The starting design is a 65-residue helical minibinder that lies against a bacterial RelE-domain-containing protein.

Target sequence: MTYKLVLSDEVRKQLKKMDKHVGLMLAKDMKKRLDGLTNPRQIGKALTGQFKGLWRYRVGSYRVICHIIDDELVVLALEVGHRKEIYK

Starting design: SEEEIEDLRDILRVLRRRLEARPFSEEVRRLFREAVRAFKRGDYRRTKRLLSRAFDLMEEEARQQ

A model of the two together, with the target as the first chain:
């Protein structure tokens, strides 16, 4: 059984606001790394605390925050951000 | 820890975007506002508690359509 990567509306908006080539490459890289996983919890890192299913993944120089929804076999991307923009 | 603080910041961003994207109860919004205040003053235990409760309520309300 595999999990499908789904991009939230907000992530789609974030990708469209990026430079066109950067956004397309990030979308492709997210699919390559996160779509079709048999165990999405074996990569990335659970966020602190009791936030059931919230995980952070590294995709190139970006971090991607996802909600793992086991009942639907979905990894839902909720937020993307550049890893080196720690001052934001 | 610094990683924990960055986790809380990421969670705050996620919840803010959800609140901007769809309606949630005033209780959820109040918990989120209190979590932001706690985070700004460095009260990370309270931040975590408030965000966890806000997240649980968001999930429950989303199921009710």
């Amino acid at each position: 059984m595999t999990y499908k990567l789904v991009l939230s509306d907000e992530v789609r908006k974030q990708l469209k606001k990026m430079d066109k080539h950067v956004g397309l490459m990030l979308a492709k890289d997210m699919k390559k790394r996160l779509d079709g996983l048999t165990n999405p919890r074996q990569i990335g890192k659970a966020l602190t605390g009791q936030f059931k299913g919230l995980w952070r993944y590294r995709v190139g120089s970006y971090r991607v925050i996802c909600h793992i929804i086991d009942d639907e076999l979905v990894v839902l991307a909720l937020e993307v951000g550049h890893r080196k923009e720690i001052y934001k | 820890s610094e990683e924990e603080i960055e986790d809380l910041r990421d969670i705050l961003r996620v919840l803010r975007r959800r609140l901007e994207a769809r309606p949630f109860s005033e209780e959820v919004r109040r918990l989120f506002r209190e979590a932001v205040r706690a985070f700004k003053r460095g009260d990370y235990r309270r931040t975590k508690r408030l965000l966890s409760r806000a997240f649980d309520l968001m999930e429950e309300e989303a199921r009710q359509q």

All structures and binding outcomes here are computed predictions, and none comes from an assay.

The binder's first helix crosses the target's sheet. Its acidic E3, D7 and D10 face the target's basic K45, R56 and R63, its V14 rests on target I65 and L78, and its R17 pairs with target E79. The target's loop from L47 to K52 meets both the first and third helices, with target F51 surrounded by binder I11, K48, L51, S52 and F55. Mutations below always refer to the binder.

## Round 1: F55→Y

Binder F55, in the third helix, packs against target F51 and L54. With F55→Y, the binder is predicted to bind about as avidly as the starting design. The tyrosine keeps that packing and adds a hydrogen bond to the backbone of target K52, while binder L8 loses touch with target T48. The mutation is not kept.

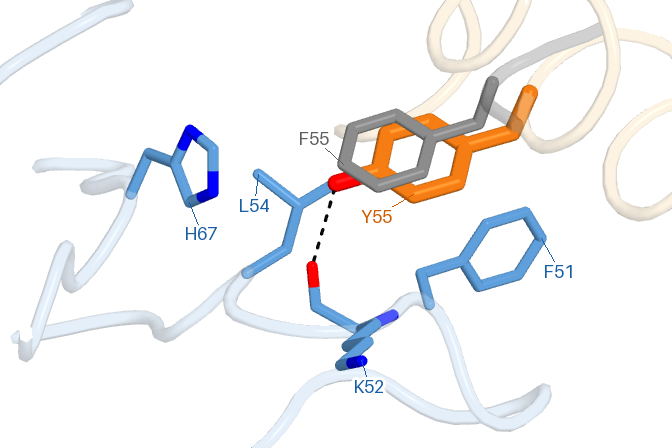
F55→Y beside target F51, K52, L54 and H67, with the old side chain gray, the new one orange and target residues blue. The close-ups each come from a single predicted structure, whose polar contacts are dashed; the text follows the consensus of the predictions, so the two can differ.

## Round 2: L51→Y and S52→T

Binder L51 and S52 both lie against target F51. Once L51→Y and S52→T are in the sequence, predicted affinity is essentially unchanged. The tyrosine still packs on that ring, but the threonine only grazes it. Extra bulk here seems to buy little, and the starting design stays.

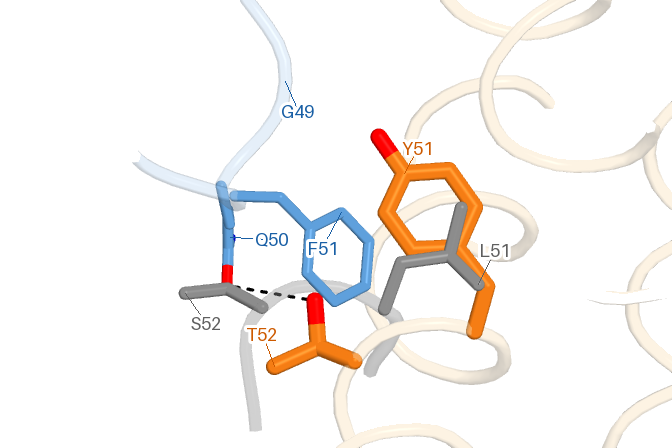
L51→Y and S52→T near target G49, Q50 and F51.

## Round 3: V14→I, R17→W, K48→Q and S52→E

In the first helix, V14 touches target I65 and L78, while R17 meets target E10 and Q14 and forms a salt bridge with E79. In the third, K48 touches target G49 and F51, and S52 also touches F51. After these four mutations, predicted affinity is far lower. The binder has no reliable placement, so this round cannot show which change is responsible. All four are dropped.

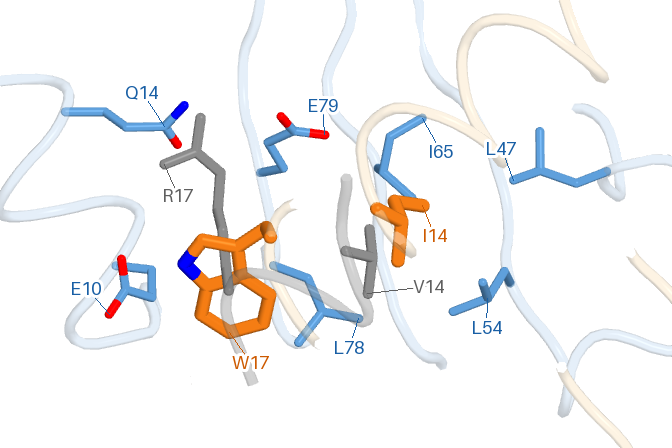
V14→I and R17→W with target E10, Q14, I65, L78 and E79.

## Round 4: S52→E and F55→Y

Both of the original residues pack on target F51, and binder F55 also reaches target L54. When S52→E and F55→Y are introduced together, the modelled complex is tighter. The glutamate lies along target Q50 and F51 and hydrogen-bonds to the Q50 backbone, while the tyrosine stays on F51. Since F55→Y alone made little difference, the glutamate probably supplies the gain, at least alongside tyrosine. This becomes the best design so far.

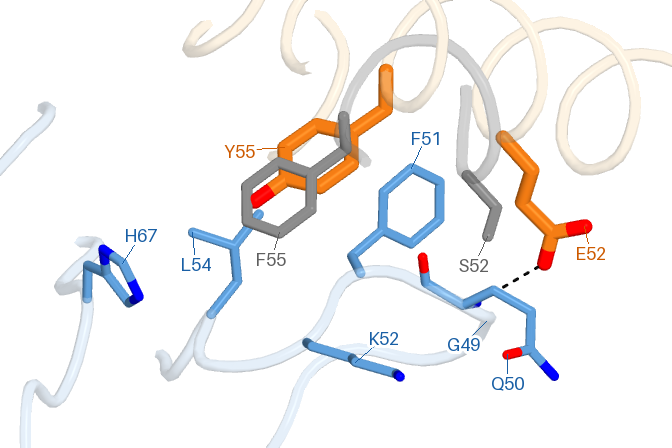
S52→E and F55→Y around target Q50, F51, K52 and L54.

## Round 5: R13→W

Binder R13, in the first helix, packs on target E79 and Y87 and hydrogen-bonds to the E85 backbone, but sits near the like-charged target R63. The binder with R13→W is expected to bind less avidly than the best design so far. Tryptophan packs on target R63, E79 and G81 and gives up the hydrogen bond and the Y87 contact. Arginine's polar contacts may be worth more than relief from repulsion, and R13 stays.

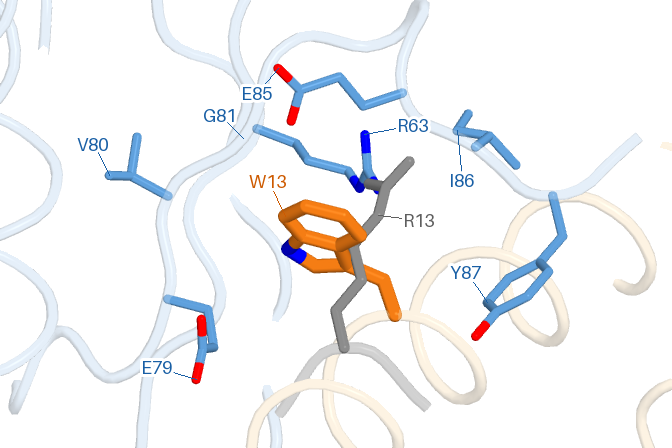
R13→W among target R63, E79, G81, E85 and Y87.

## Round 6: L12→I

Binder L12, in the first helix, touches target Y87 near the end of that chain. Once L12→I is made, computed affinity is about the same. The isoleucine has no lasting contact with the target, which suggests that the leucine's contact is peripheral. The mutation is not carried forward.

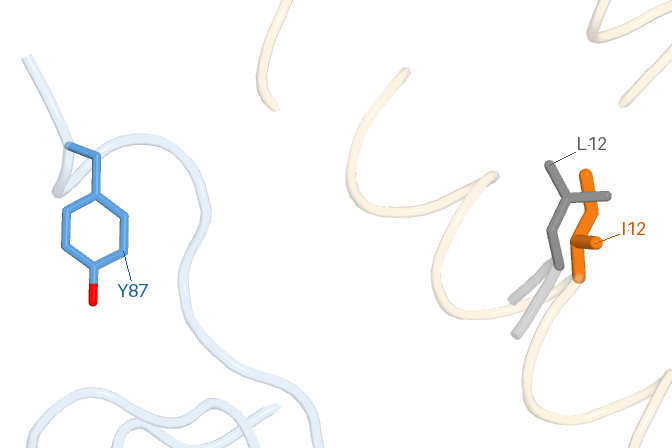
L12→I next to target Y87.

## Round 7: D7→E

Binder D7 packs on target L47 and T48, hydrogen-bonds to the T48 backbone and pairs with R56. After D7→E, predicted affinity barely moves. The longer acid preserves the backbone bond and the salt bridge and also bonds to the side chain of target T48. Nearby, binder E3 gains a salt bridge to target R56 as binder D10 loses one. These exchanges appear to cancel, and D7 remains.

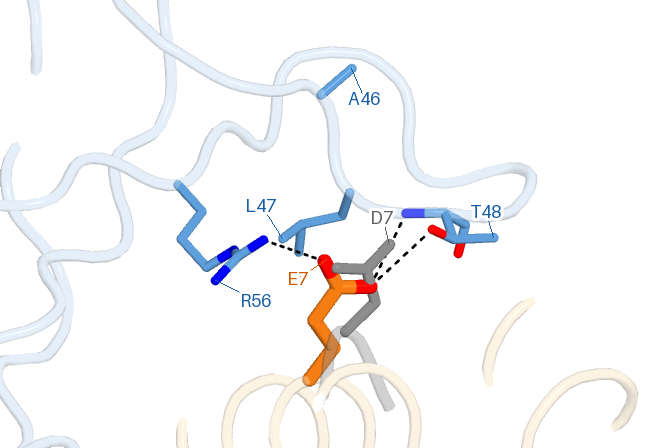
D7→E with target A46, L47, T48 and R56.

## Round 8: K48→Q

In the best design so far, K48 of the third helix hydrogen-bonds to target T48. When K48→Q is introduced, the complex is predicted to be tighter. The glutamine trades that bond for packing on target G49. Elsewhere, binder R17 gains a salt bridge to target E10, and binder E3 replaces D10 in pairing with target R56. Similar shifts brought no gain in round 7, so the contacts explain little, though shedding a positive charge near a basic surface may help. Q48 is kept.

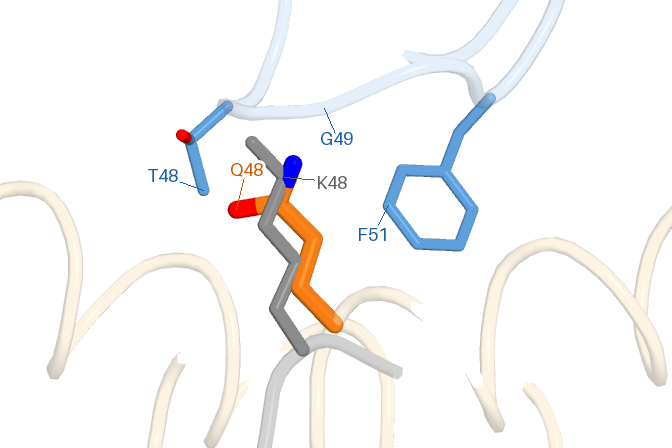
K48→Q beside target T48, G49 and F51.

## Round 9: E2→N, L8→R, I11→M and Q48→F

Binder E2 has no regular partner, but the other three line the target's loop: L8 against T48, I11 against L47 and F51, and Q48 against G49. With all four mutations, the binder should bind far less avidly, and the prediction settles on no dependable pose. Larger side chains may crowd the loop, though no single mutation can be blamed. The set is discarded.

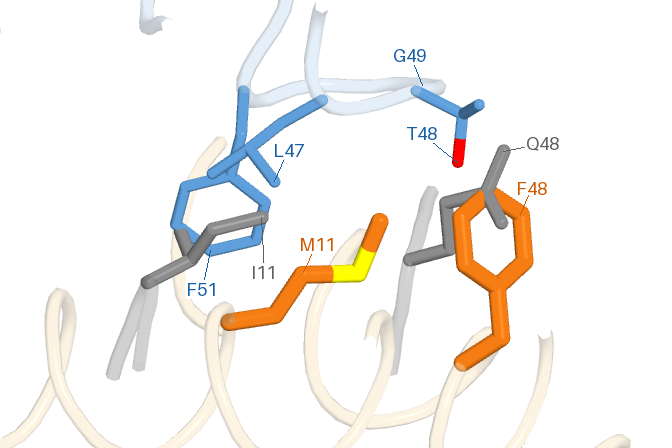
I11→M and Q48→F with target L47, T48, G49 and F51.

## Round 10: E3→L and D7→E

Binder E3 forms a salt bridge with target R56, while binder D7 pairs with target R56 and R63 and holds the T48 backbone. Once both mutations are in, predicted affinity is far lower. The binder shifts, with its new leucine on target T48 and F51. Binder E7 keeps the R56 bridge but loses the links to R63 and T48, and binder E4, L8 and Q48 leave the loop. D7→E was tolerated in an earlier background, so suspicion falls on the leucine or the combination. Neither is kept.

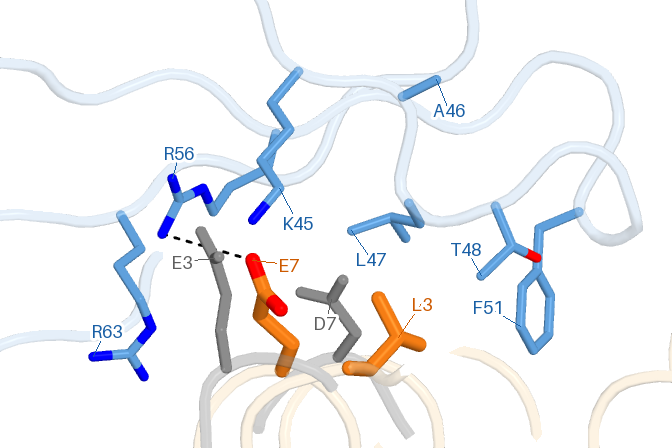
E3→L and D7→E near target L47, T48, F51, R56 and R63.

## Round 11: R17→W

Binder R17 now forms salt bridges with target E10, in a helix, and E79, in a strand. After R17→W alone, computed affinity is far lower, and no trustworthy pose emerges. A bulky neutral ring cannot pair with these acids, which is the likely cause. This mutation could also account for the result of round 3. The arginine stays.

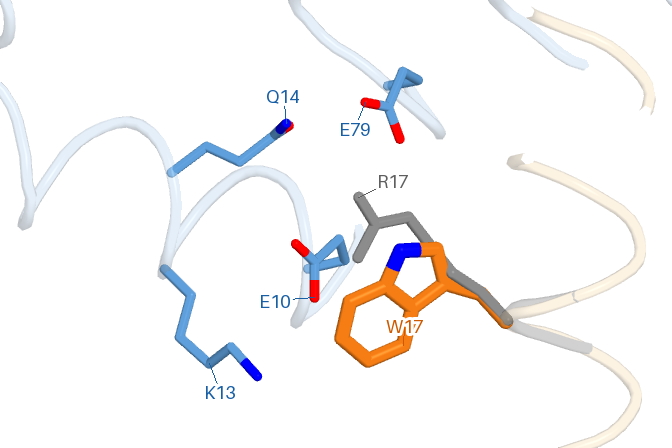
R17→W laid onto the earlier design's pose, with target E10, K13, Q14 and E79.

## Round 12: V14→I

Binder V14 at this point packs only on target L78. When V14→I is introduced, the modelled complex is tighter. Isoleucine reaches target I65, L78 and E79, and binder R17 gains a hydrogen bond to the L78 backbone. The extra carbon plausibly fills out this hydrophobic patch on the sheet, a benefit hidden among the other changes of round 3. I14 joins the best design so far.

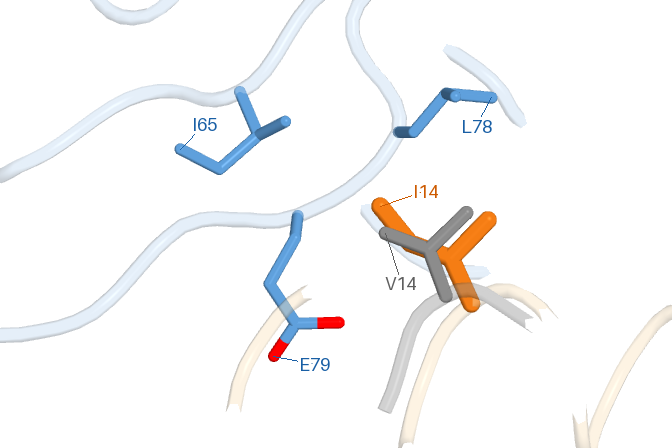
V14→I against target I65, L78 and E79.

## Round 13: R17→W

With I14 in place, binder R17 bonds to the backbone of target L78 as well as pairing with target E10 and E79. The binder with R17→W is expected to bind far less avidly, again without a reliable placement. Better packing nearby apparently cannot make up for the arginine's charge and hydrogen bonding, so R17 is retained.

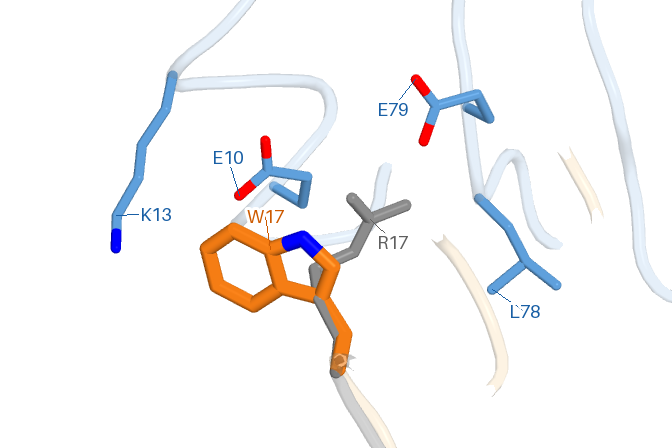
R17→W laid onto the earlier design's pose, with target E10, K13, L78 and E79.

## Round 14: E6→N, I14→T, Q48→Y and Y55→V

Binder E6 only brushes target R63, I14 covers target I65, L78 and E79, and Q48 rests on target G49. Binder Y55 packs on target F51, K52 and L54 and bonds to the K52 backbone. Once these four mutations are made, predicted affinity is far lower. The pose moves: the threonine misses target I65, the valine loses L54 and the backbone bond, and the new tyrosine lies on T48 and F51. Shrinking both I14 and Y55 may loosen the fit, but the effects cannot be separated. None is kept.

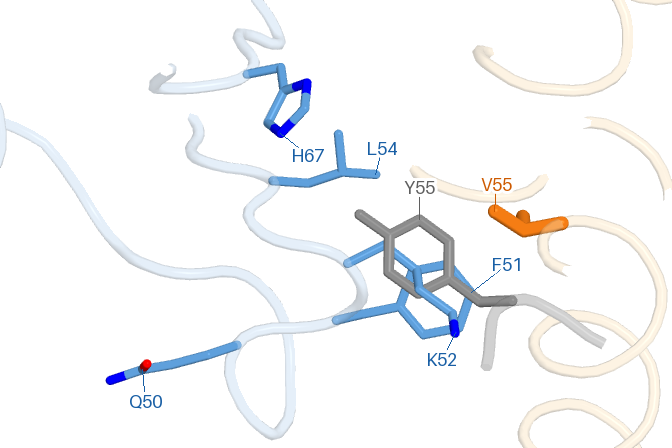
Y55→V near target Q50, F51, K52, L54 and H67.

## Round 15: E3→D, E6→Q, D10→S and I11→V

All four lie in the first helix. E3 pairs with target R56 and R58, E6 grazes target R63, and I11 packs on target L47 and F51. D10 touches target I65 and pairs with R63, but lies close to the like-charged E79. After these mutations, predicted affinity is higher. The serine hydrogen-bonds to both target R63 and E79, the valine keeps F51, and binder D3 and Q6 make only glancing contact. A neutral hydroxyl may suit a spot between opposite charges better than an acid, although the gain belongs to the group. All four are carried forward.

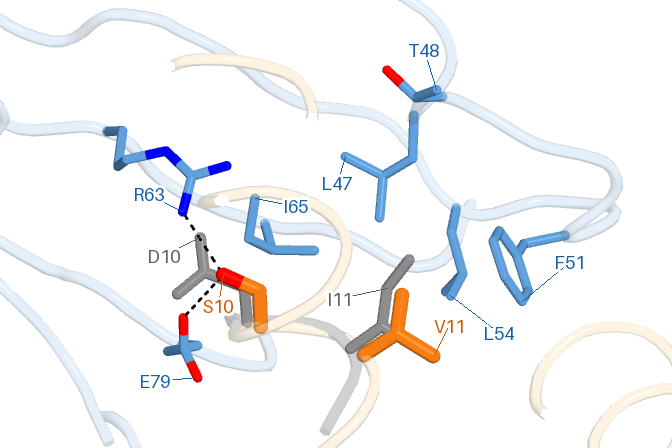
D10→S and I11→V with target L47, F51, R63, I65 and E79.

## Round 16: Q6→E

Binder Q6 makes only slight contact with target R63 and Y87. When Q6→E restores the original acid, the modelled complex is no different to speak of. The glutamate merely skims target R63, suggesting that this position contributed little in round 15. Q6 stays.

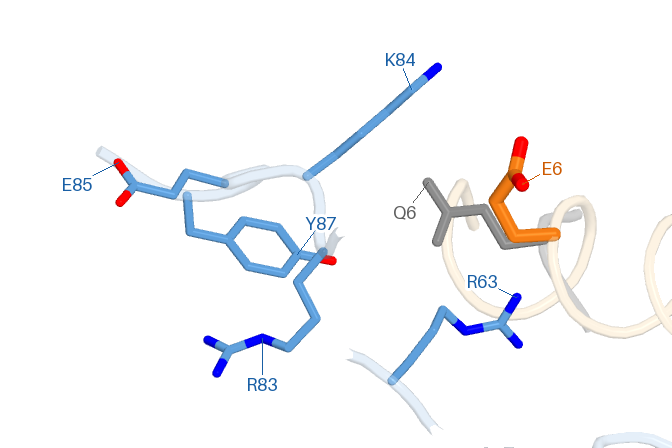
Q6→E near target R63, R83, K84, E85 and Y87.

## Round 17: E52→D

Binder E52 lies along target G49, Q50 and F51 and hydrogen-bonds to the Q50 backbone. The binder with E52→D is predicted to bind less avidly than the best design so far. Aspartate keeps the charge and the hydrogen bond but no longer packs on F51. Binder D7 also loses its bonds to target T48, while binder D3 gains salt bridges to target R56 and R58. Glutamate's length probably matters because it allows both bonding and packing, and E52 remains.

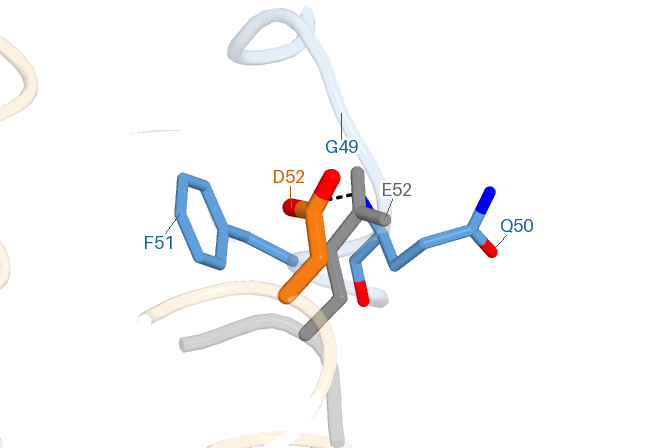
E52→D beside target G49, Q50 and F51.

## The final design

The best design overall comes from round 15 and carries E3→D, E6→Q, D10→S, I11→V, V14→I, K48→Q, S52→E and F55→Y. It is predicted to bind far more tightly than the start, with a confidently modelled interface.

Final design: SEDEIQDLRSVLRILRRRLEARPFSEEVRRLFREAVRAFKRGDYRRTQRLLERAYDLMEEEARQQ

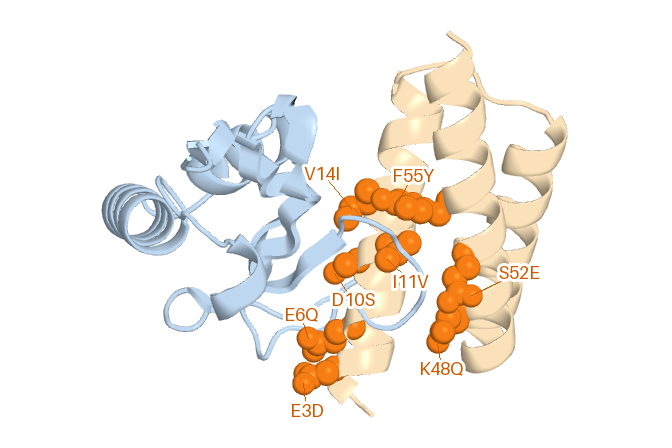
The whole final complex, with the target pale blue, the binder pale orange and side chains that differ from the start as orange spheres.

## What the target wants

On the sheet side, the predictions favor matching the target's mixed charges position by position. Binder R17, paired with target E10 and E79, is the clearest requirement, though tryptophan is the only alternative tested. Binder R13 also pairs with target E79 in the final model, and I14 covers target I65 and L78 better than valine. An acid at binder position 7 links target R56 and R63 to the T48 loop. Serine at position 10 fits between target R63 and E79, though it is never tested alone.

At the loop, the predictions favor enclosing target F51 with binder V11, L51, E52 and Y55. The last two also bond to the backbone of target Q50 and K52, and glutamine is preferred to lysine at binder position 48. Binder positions 6 and 12 tolerate the conservative changes tried.

The predictions argue against tryptophan at binder positions 13 and 17 and against shortening E52. Leucine at 3, aromatics at 48, threonine at 14 and valine at 55 also deserve caution, though each appears only in combination with other mutations.